The site on this Crp/Fnr family transcriptional regulator from Phaeodactylibacter posed a problem of mixed chemistry. Its helices and strands presented a long stretch of aliphatic and aromatic side chains, interspersed with charged and polar groups. A binder had to cover the oily surface while leaving those groups either a partner or access to water.

The target sequence: MVSADKSAWVRRCLKALPAELQEHLLREGRLAELPAGATLLQVGQYVRAVPVVLSGRVKVYLTMDDRRLLLYYIRPEESCVMSFSAVLEGKPSQIVAEAEEDTALLLISSDDIPQLLRDYPVLNLLFFRQYQQRYAGLVDNIGQVLFHRLDERLLSYLQERCRLTGHRIVEVTHRELAEDLGTVREVITRTLKKLEAEGLVRSLGDGALEVC

The starting design, a 93-residue minibinder: DRDFLYDLLNDPAFEDDDSKSPFAGFIRNQYVYLFLNKGNREKFKKIQERVEERLKKASPDEQIEVFKVKFRILFALFEFLFRLVFGDDDRRQ

Co-folded model of the target and the binder:
């Protein structure tokens, strides 16, 4: 049960939900705080509580073959769709969740989830809409990877900078390119060498590239 | 798997047990390309609106079963993205 001195704050965090659902969550939920970097859920762990983020942010990622991929963030007023799925199917978590910053959560016991969905049908529609958001973001990410290969994205990025400035010379470091394109510096360096070998870009040194 | 995923996105008949799908390299180039097209995104939005209307009429237990199907599809697509970003070992060589 959320303590009386926290109730007003938690209600404000949940204001988008129907009032009767807010009161249920205040009564049956438990407030928790996680420092930045704390792990909320690991792969193979059975989900004992489904989180609703009240403040802060949780990142969700998939790990396989000693690699990890960020899937999405859970923002205030959102819950974890993959934790929710694991509870509904009675399976261990397939994802890792950890706090990106100091995060406050309202934890809903997994034992309560099936009945909560039956008692509050609006919650099904809210989770369906969260599914749509995750799907749309995922489709966009797949498109960036499939149809805009890094060399194409890098060249496009440089050409747009040229168009915006009116100059063929772009002042940018490999570190900045890596950050802007969502990769690492070593990959940028190899990709620029490929573009240079193709005659599309020329390194001028000192953090400058000429687009040919 | 291509035909299955495409039918799910273009038709309201979606609570089929065949909705769970491991993606193969063939389907990722065809279905994902179709869905990333702007016109296909509008079609997907219309399919989701029809699903939402069906969910409003369904019992809570039916709604839960629909969610299980949709979450399996979402996870399969997350795995597909993972393989696109990191590749299979054979493809990276």
């Amino acid at each position: 049960m959320v303590s009386a001195d926290k109730s007003a704050w938690v209600r404000r965090c949940l204001k988008a939900l129907p009032a009767e659902l807010q009161e249920h969550l205040l009564r049956e939920g438990r407030l928790a705080e996680l420092p930045a970097g704390a792990t909320l859920l690991q792969v193979g762990q059975y989900v004992r509580a489904v989180p609703v983020v009240l403040s802060g942010r949780v990142k969700v990622y998939l790990t396989m073959d000693d690699r990890r991929l960020l899937l999405y963030y859970i923002r205030p007023e959102e819950s974890c769709v993959m934790s929710f799925s694991a509870v509904l199917e009675g399976k261990p978590s397939q994802i890792v969740a950890e706090a990106e910053e100091d995060t406050a959560l309202l934890l809903i016991s997994s034992d309560d989830i099936p009945q909560l969905l039956r008692d509050y049908p609006v919650l099904n529609l809210l989770f369906f809409r969260q599914y749509q958001q995750r799907y749309a973001g995922l489709v966009d990410n797949i498109g960036q990877v499939l149809f805009h290969r890094l060399d194409e994205r890098l060249l496009s990025y440089l050409q747009e900078r040229c168009r915006l400035t009116g100059h063929r010379i772009v002042e940018v470091t490999h570190r900045e390119l890596a950050e802007d394109l969502g990769t690492v510096r070593e990959v940028i360096t190899r990709t620029l060498k490929k573009l240079e070998a193709e005659g599309l870009v020329r390194s001028l040194g000192d953090g400058a590239l000429e687009v040919c | 798997d291509r035909d299955f995923l495409y039918d799910l996105l273009n038709d309201p008949a979606f609570e089929d047990d065949d909705s769970k799908s491991p993606f193969a390299g063939f389907i990722r180039n065809q279905y994902v390309y179709l869905f990333l097209n702007k016109g296909n995104r509008e079609k997907f939005k219309k399919i989701q609106e029809r699903v939402e209307e069906r969910l409003k009429k369904a019992s809570p237990d039916e709604q839960i079963e629909v969610f299980k199907v949709k979450f399996r599809i979402l996870f399969a697509l997350f795995e597909f993205l993972f393989r696109l970003v990191f590749g299979d070992d054979d493809r990276r060589q």

All structures and binding effects described here were computed, and none was measured. Each mutant was made from the best design so far and compared with it, and its changes were carried forward only where stated.

## Mutant 1: position 81

Leu81→Met left predicted binding about the same. In the binder's fourth helix, leucine touched the target's Leu69, Leu138, Asn141, Ile142 and Val145. Methionine kept all but Val145, so a flexible hydrophobic chain appeared to be an adequate substitute.

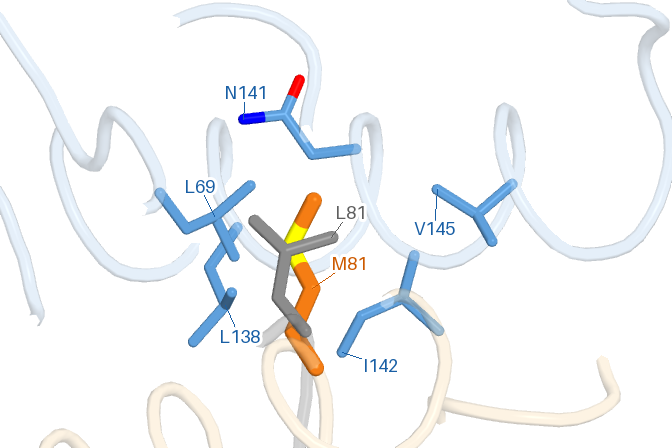
Leu81→Met, with the old side chain gray, the new one orange and target residues, including Leu69, Ile142 and Val145, blue. Throughout, dashed lines are the polar contacts of just the one model drawn; the text counts only contacts that most of the models share.

## Mutant 2: position 48

Gln48→Thr gave a comparable predicted binder. The shorter side chain, in the third helix, still met the target's Gln132 but no longer reached its Phe128. Meanwhile, binder Phe35 picked up target Val139.

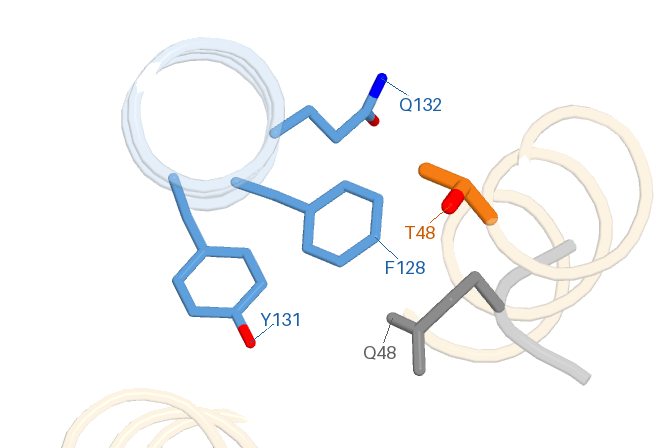
Gln48→Thr beside target Phe128, Tyr131 and Gln132.

## Mutant 3: position 55

Leu55→Phe made a better predicted binder and was carried forward. From the third helix, leucine had touched only the target's Phe128, whereas phenylalanine also lay against Asn124 and Leu125. The broad ring probably covered this patch more fully, outweighing a few contacts lost elsewhere.

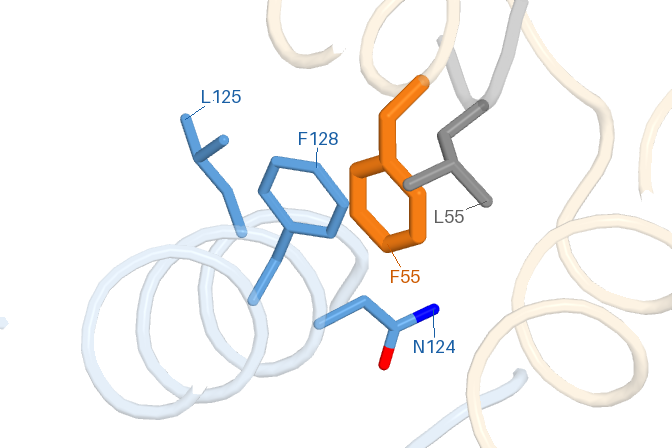
Leu55→Phe beside target Asn124, Leu125 and Phe128.

## Mutant 4: positions 55, 71 and 86

Phe55→Ile + Phe71→Leu + Phe86→Gln produced a poorer predicted binder. Isoleucine gave up the target's Asn124 and Leu125. In the fourth helix, leucine exchanged target Tyr131 for Val81, and glutamine lost the packing and backbone hydrogen bond with target Arg67. Any of the three missing rings could have mattered.

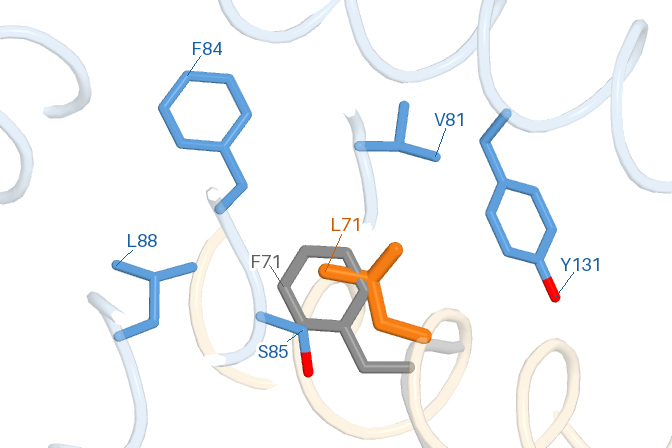
Phe71→Leu beside target Val81, Phe84, Ser85 and Tyr131.

## Mutant 5: position 61

With Asp61→Ser, predicted binding hardly moved. Aspartate, early in the fourth helix, had formed a salt bridge with the target's Arg118, while serine found no lasting partner. The bridge seemed to be worth little, as is common when water competes for both charges.

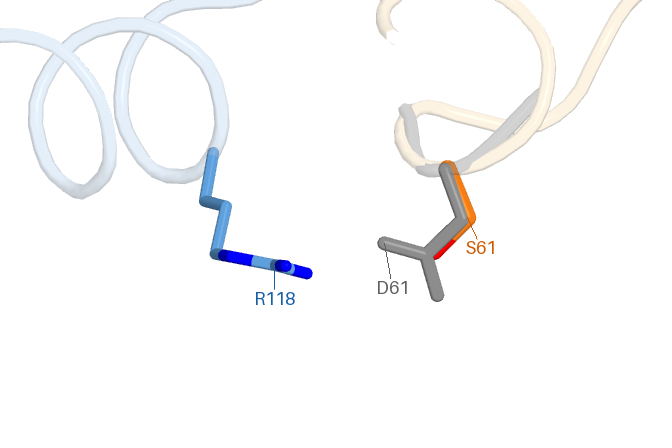
Asp61→Ser beside target Arg118.

## Mutant 6: position 60

Pro60→Phe yielded a better predicted binder and joined Phe55 in the best design so far. Proline had touched only the target's Arg118, but the ring reached Leu117 too. Binder Asp61 lost its salt bridge and binder Ile64 lost target Leu117, suggesting that the new nonpolar packing more than compensated.

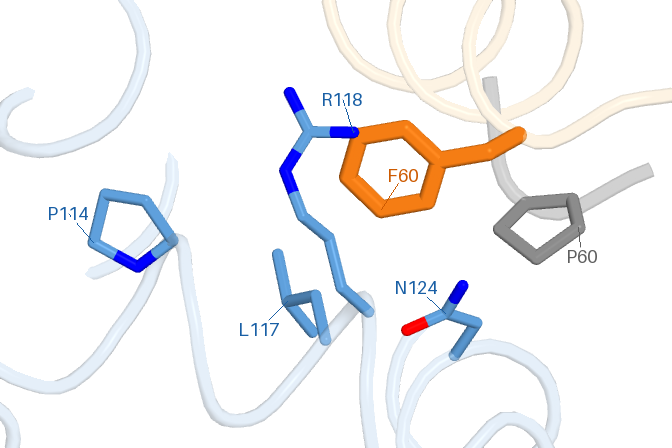
Pro60→Phe beside target Pro114, Leu117 and Arg118.

## Mutant 7: positions 55, 63 and 67

Phe55→Met + Gln63→His + Phe67→Asp was a far poorer predicted binder. It could not be placed reliably on the target, so its new contacts were unknown. Previously, binder Gln63 had hydrogen-bonded to target Asn124, and binder Phe67 had nestled among target Phe84, Leu88, Asn124, Phe127, Phe128 and Tyr131. A charge in that largely oily pocket was plausibly costly, although the other changes may have contributed.

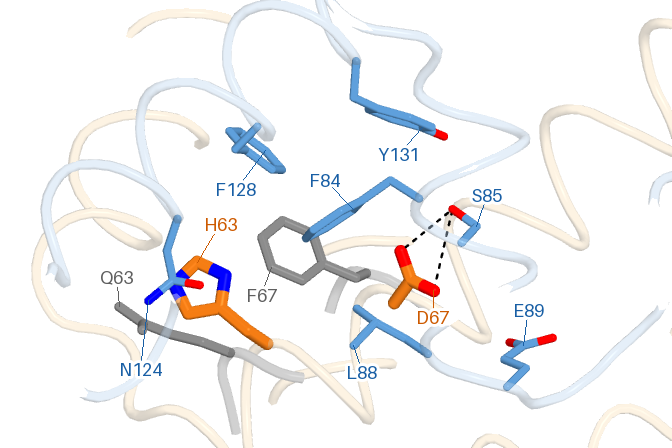
Gln63→His + Phe67→Asp beside target Phe84, Leu88, Asn124 and Phe128.

## Mutant 8: positions 35, 75 and 78

Phe35→Ala + Phe75→Glu + Phe78→Leu came out as a similar predicted binder. Alanine, in the second helix, let go of the target's Ile142. In the fourth, glutamate traded packing against target Leu62 and Met82 for a salt bridge to Lys91, while leucine retained target Leu71, Met82 and Leu138 but lost Tyr72. Gains and losses may have cancelled.

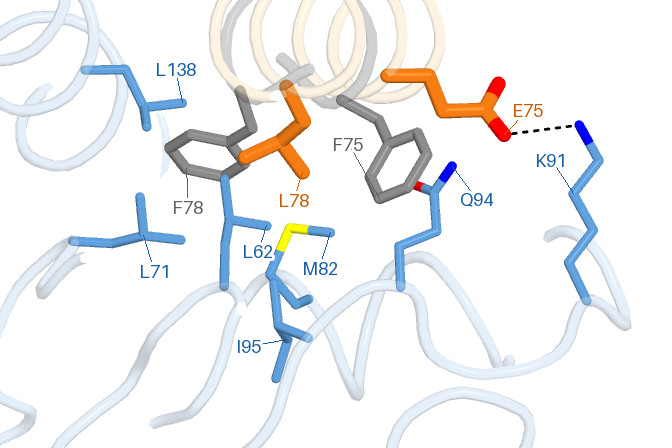
Phe75→Glu + Phe78→Leu beside target Leu62, Met82, Lys91 and Leu138.

## Mutant 9: position 55

Phe55→Glu made a poorer predicted binder. Glutamate held none of the ring's contacts with the target's Asn124, Leu125 and Phe128, and the binder's neighbouring Val51 and Glu52 also lost packing there. This lone change supported the idea that the patch preferred a nonpolar cover.

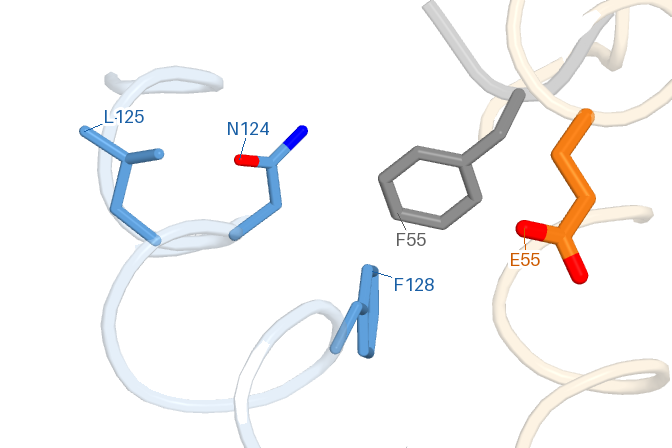
Phe55→Glu beside target Asn124, Leu125 and Phe128.

## Mutant 10: positions 35, 67 and 89

Phe35→Met + Phe67→Thr + Asp89→Asn resulted in a poorer predicted binder. Threonine reached only the target's Phe84 and Leu88, and an underfilled pocket was a likely cause. However, methionine also lost target Ile142. The binder's loop residue 89 merely grazed the target in either form.

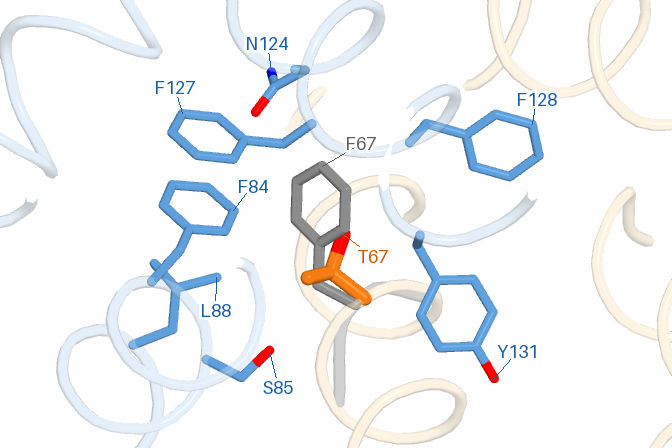
Phe67→Thr beside target Phe84, Leu88, Phe127, Phe128 and Tyr131.

## Mutant 11: positions 60, 67 and 71

After Phe60→Glu + Phe67→Ser + Phe71→Leu, the design was a much poorer predicted binder. Glutamate left the target's Leu117 and Arg118 for Pro121, serine kept only target Tyr131, and leucine swapped target Met82 for Tyr131. Binder Gln63 also lost its hydrogen bond. Stripping several rings from one helix probably removed too much packing.

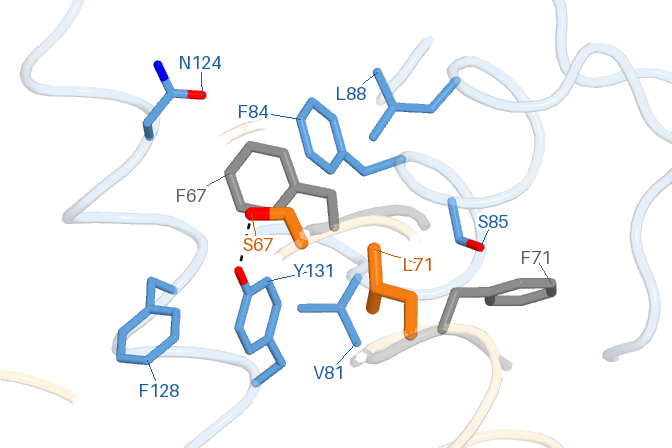
Phe67→Ser + Phe71→Leu beside target Phe84, Ser85, Phe128 and Tyr131.

## Mutant 12: positions 34, 52 and 74

Leu34→Glu + Glu52→Asp + Leu74→Met gave a poorer predicted binder. Binder positions 34 and 74 both lost the target's Tyr135. Aspartate preserved the salt bridge to target Arg129 but, one carbon shorter, missed Leu125 and Phe128. A charged residue can also pack through its carbon chain, though that effect was not isolated here.

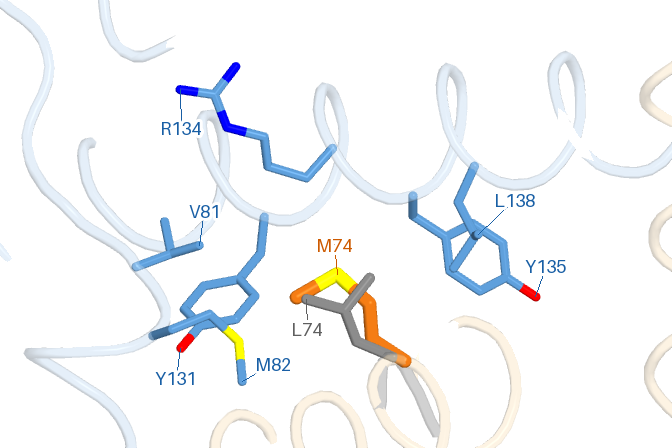
Leu74→Met beside target Tyr131, Arg134 and Tyr135.

## Mutant 13: position 34

Leu34→Tyr was neither a better nor a poorer predicted binder. This second-helix side chain moved from the target's Tyr135 to Val139, and binder Asp89 gained a salt bridge to target Arg67. One arrangement apparently served about as well as the other.

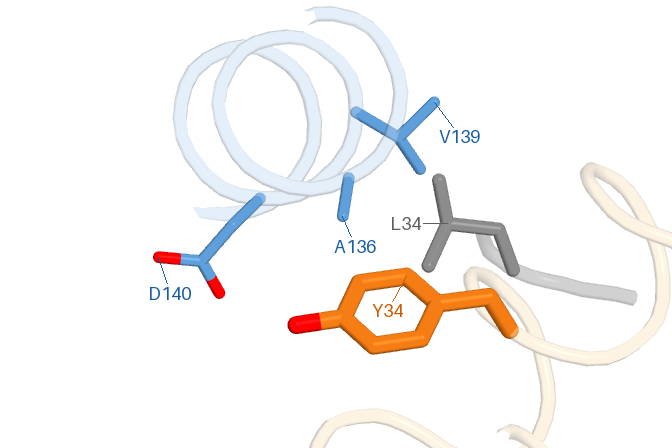
Leu34→Tyr beside target Ala136, Val139 and Asp140, with the old binder laid onto the new pose.

## Mutant 14: position 71

Phe71→Met made little difference to predicted binding. Both side chains rested on the target's Met82 and Ser85, which suggested that this contact did not require an aromatic ring.

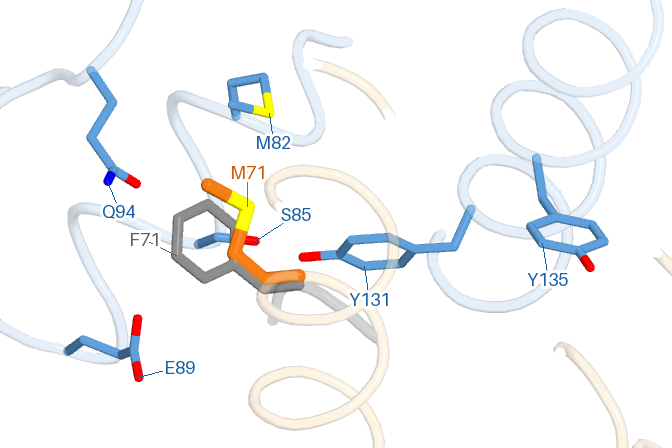
Phe71→Met beside target Met82, Ser85 and Tyr131.

## Mutant 15: positions 70, 80 and 81

Lys70→Gln + Phe80→Tyr + Leu81→Tyr produced a far better predicted binder, and all three fourth-helix changes were kept. Glutamine lost lysine's contacts with the target's Tyr135 but hydrogen-bonded to the backbone of Phe128. The tyrosines kept their predecessors' target partners: Ile142 for position 80, and Leu69, Leu138, Asn141, Ile142 and Val145 for position 81.

Removing a charge beside aromatic residues, or filling space more fully, might have helped. The contacts alone did not explain so large a gain, and no single change could be credited.

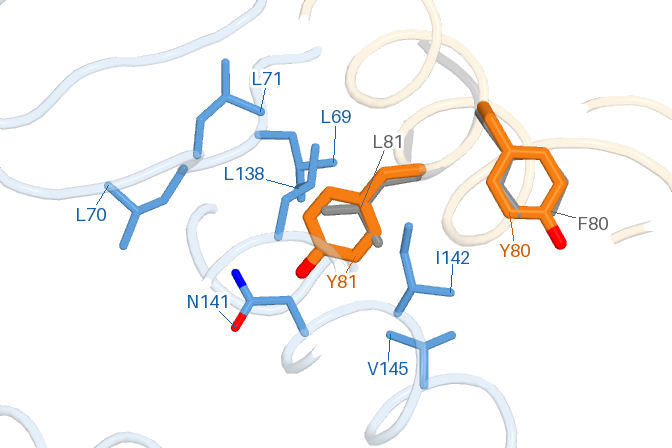
Phe80→Tyr + Leu81→Tyr beside target Leu69, Leu138, Asn141, Ile142 and Val145.

## Mutant 16: positions 60, 75 and 79

Phe60→Leu + Phe75→Pro + Glu79→Asp was a far poorer predicted binder. Leucine lost the target's Leu117, proline lost its Leu62 and Met82, and binder position 79 remained peripheral. Binder Gln70 also parted from target Phe128. Proline lacks the backbone hydrogen that a helix relies on and may have distorted the fourth helix.

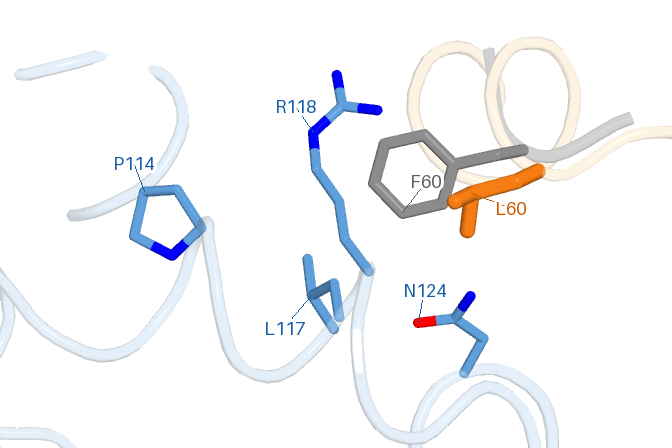
Phe60→Leu beside target Pro114, Leu117 and Arg118.

## Mutant 17: positions 71, 73 and 84

Phe71→Leu + Ile73→Leu + Leu84→Tyr led to a much poorer predicted binder. Binder position 71 kept its partners, but position 73 now only brushed the target's Tyr135. Tyrosine exchanged target Ile142 for Arg149, gaining a backbone hydrogen bond there, while binder Gln70 lost its bond to target Phe128. The helix may have been seated less well, but the cause remained unclear.

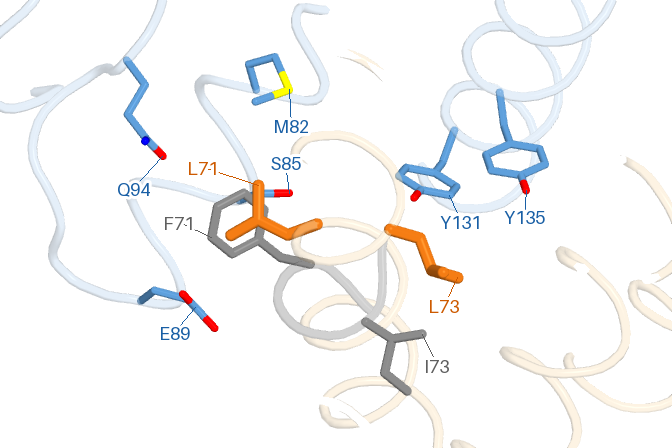
Phe71→Leu + Ile73→Leu beside target Met82, Ser85, Tyr131 and Tyr135.

## What the predictions favored

The best design overall was mutant 15, a far better predicted binder than the starting design. It carried Leu55→Phe + Pro60→Phe + Lys70→Gln + Phe80→Tyr + Leu81→Tyr.

Its sequence: DRDFLYDLLNDPAFEDDDSKSPFAGFIRNQYVYLFLNKGNREKFKKIQERVEERFKKASFDEQIEVFKVQFRILFALFEYYFRLVFGDDDRRQ

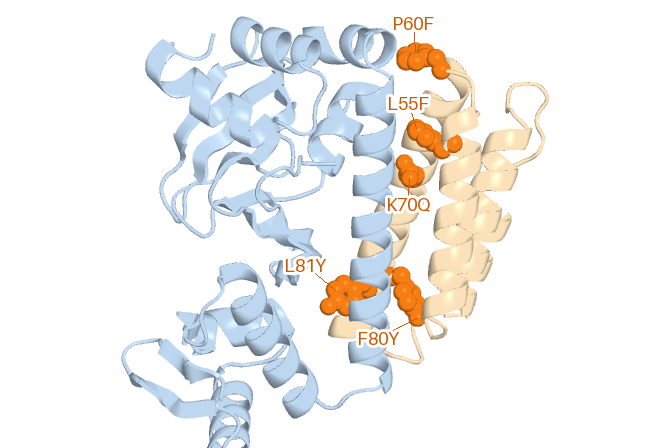
The final complex, with the target pale blue, the binder pale orange and side chains that differ from the start as orange spheres.

The predictions favored a long hydrophobic face on the binder's fourth helix, supported by the third. The clearest evidence, from single changes, was for phenylalanine at binder position 55, over target Asn124, Leu125 and Phe128, and at position 60, over target Leu117 and Arg118. Binder Phe67 appeared to anchor the aromatic pocket, although it was only replaced alongside other changes. The binder's Gln70, Tyr80 and Tyr81 were favored as a set, combining a hydrogen bond to the target's backbone with rings around its Ile142.

There was room for variation at binder positions 34, 48, 61 and 71, which individually tolerated tyrosine, threonine, serine and methionine, respectively. Gaining or losing a salt bridge was a poor guide to the outcome. The predictions argued against glutamate at binder position 55 and, with the uncertainty of combined changes, against small polar or charged residues at 67, loss of the ring at 60, leucine at 71 and proline in the middle of the fourth helix.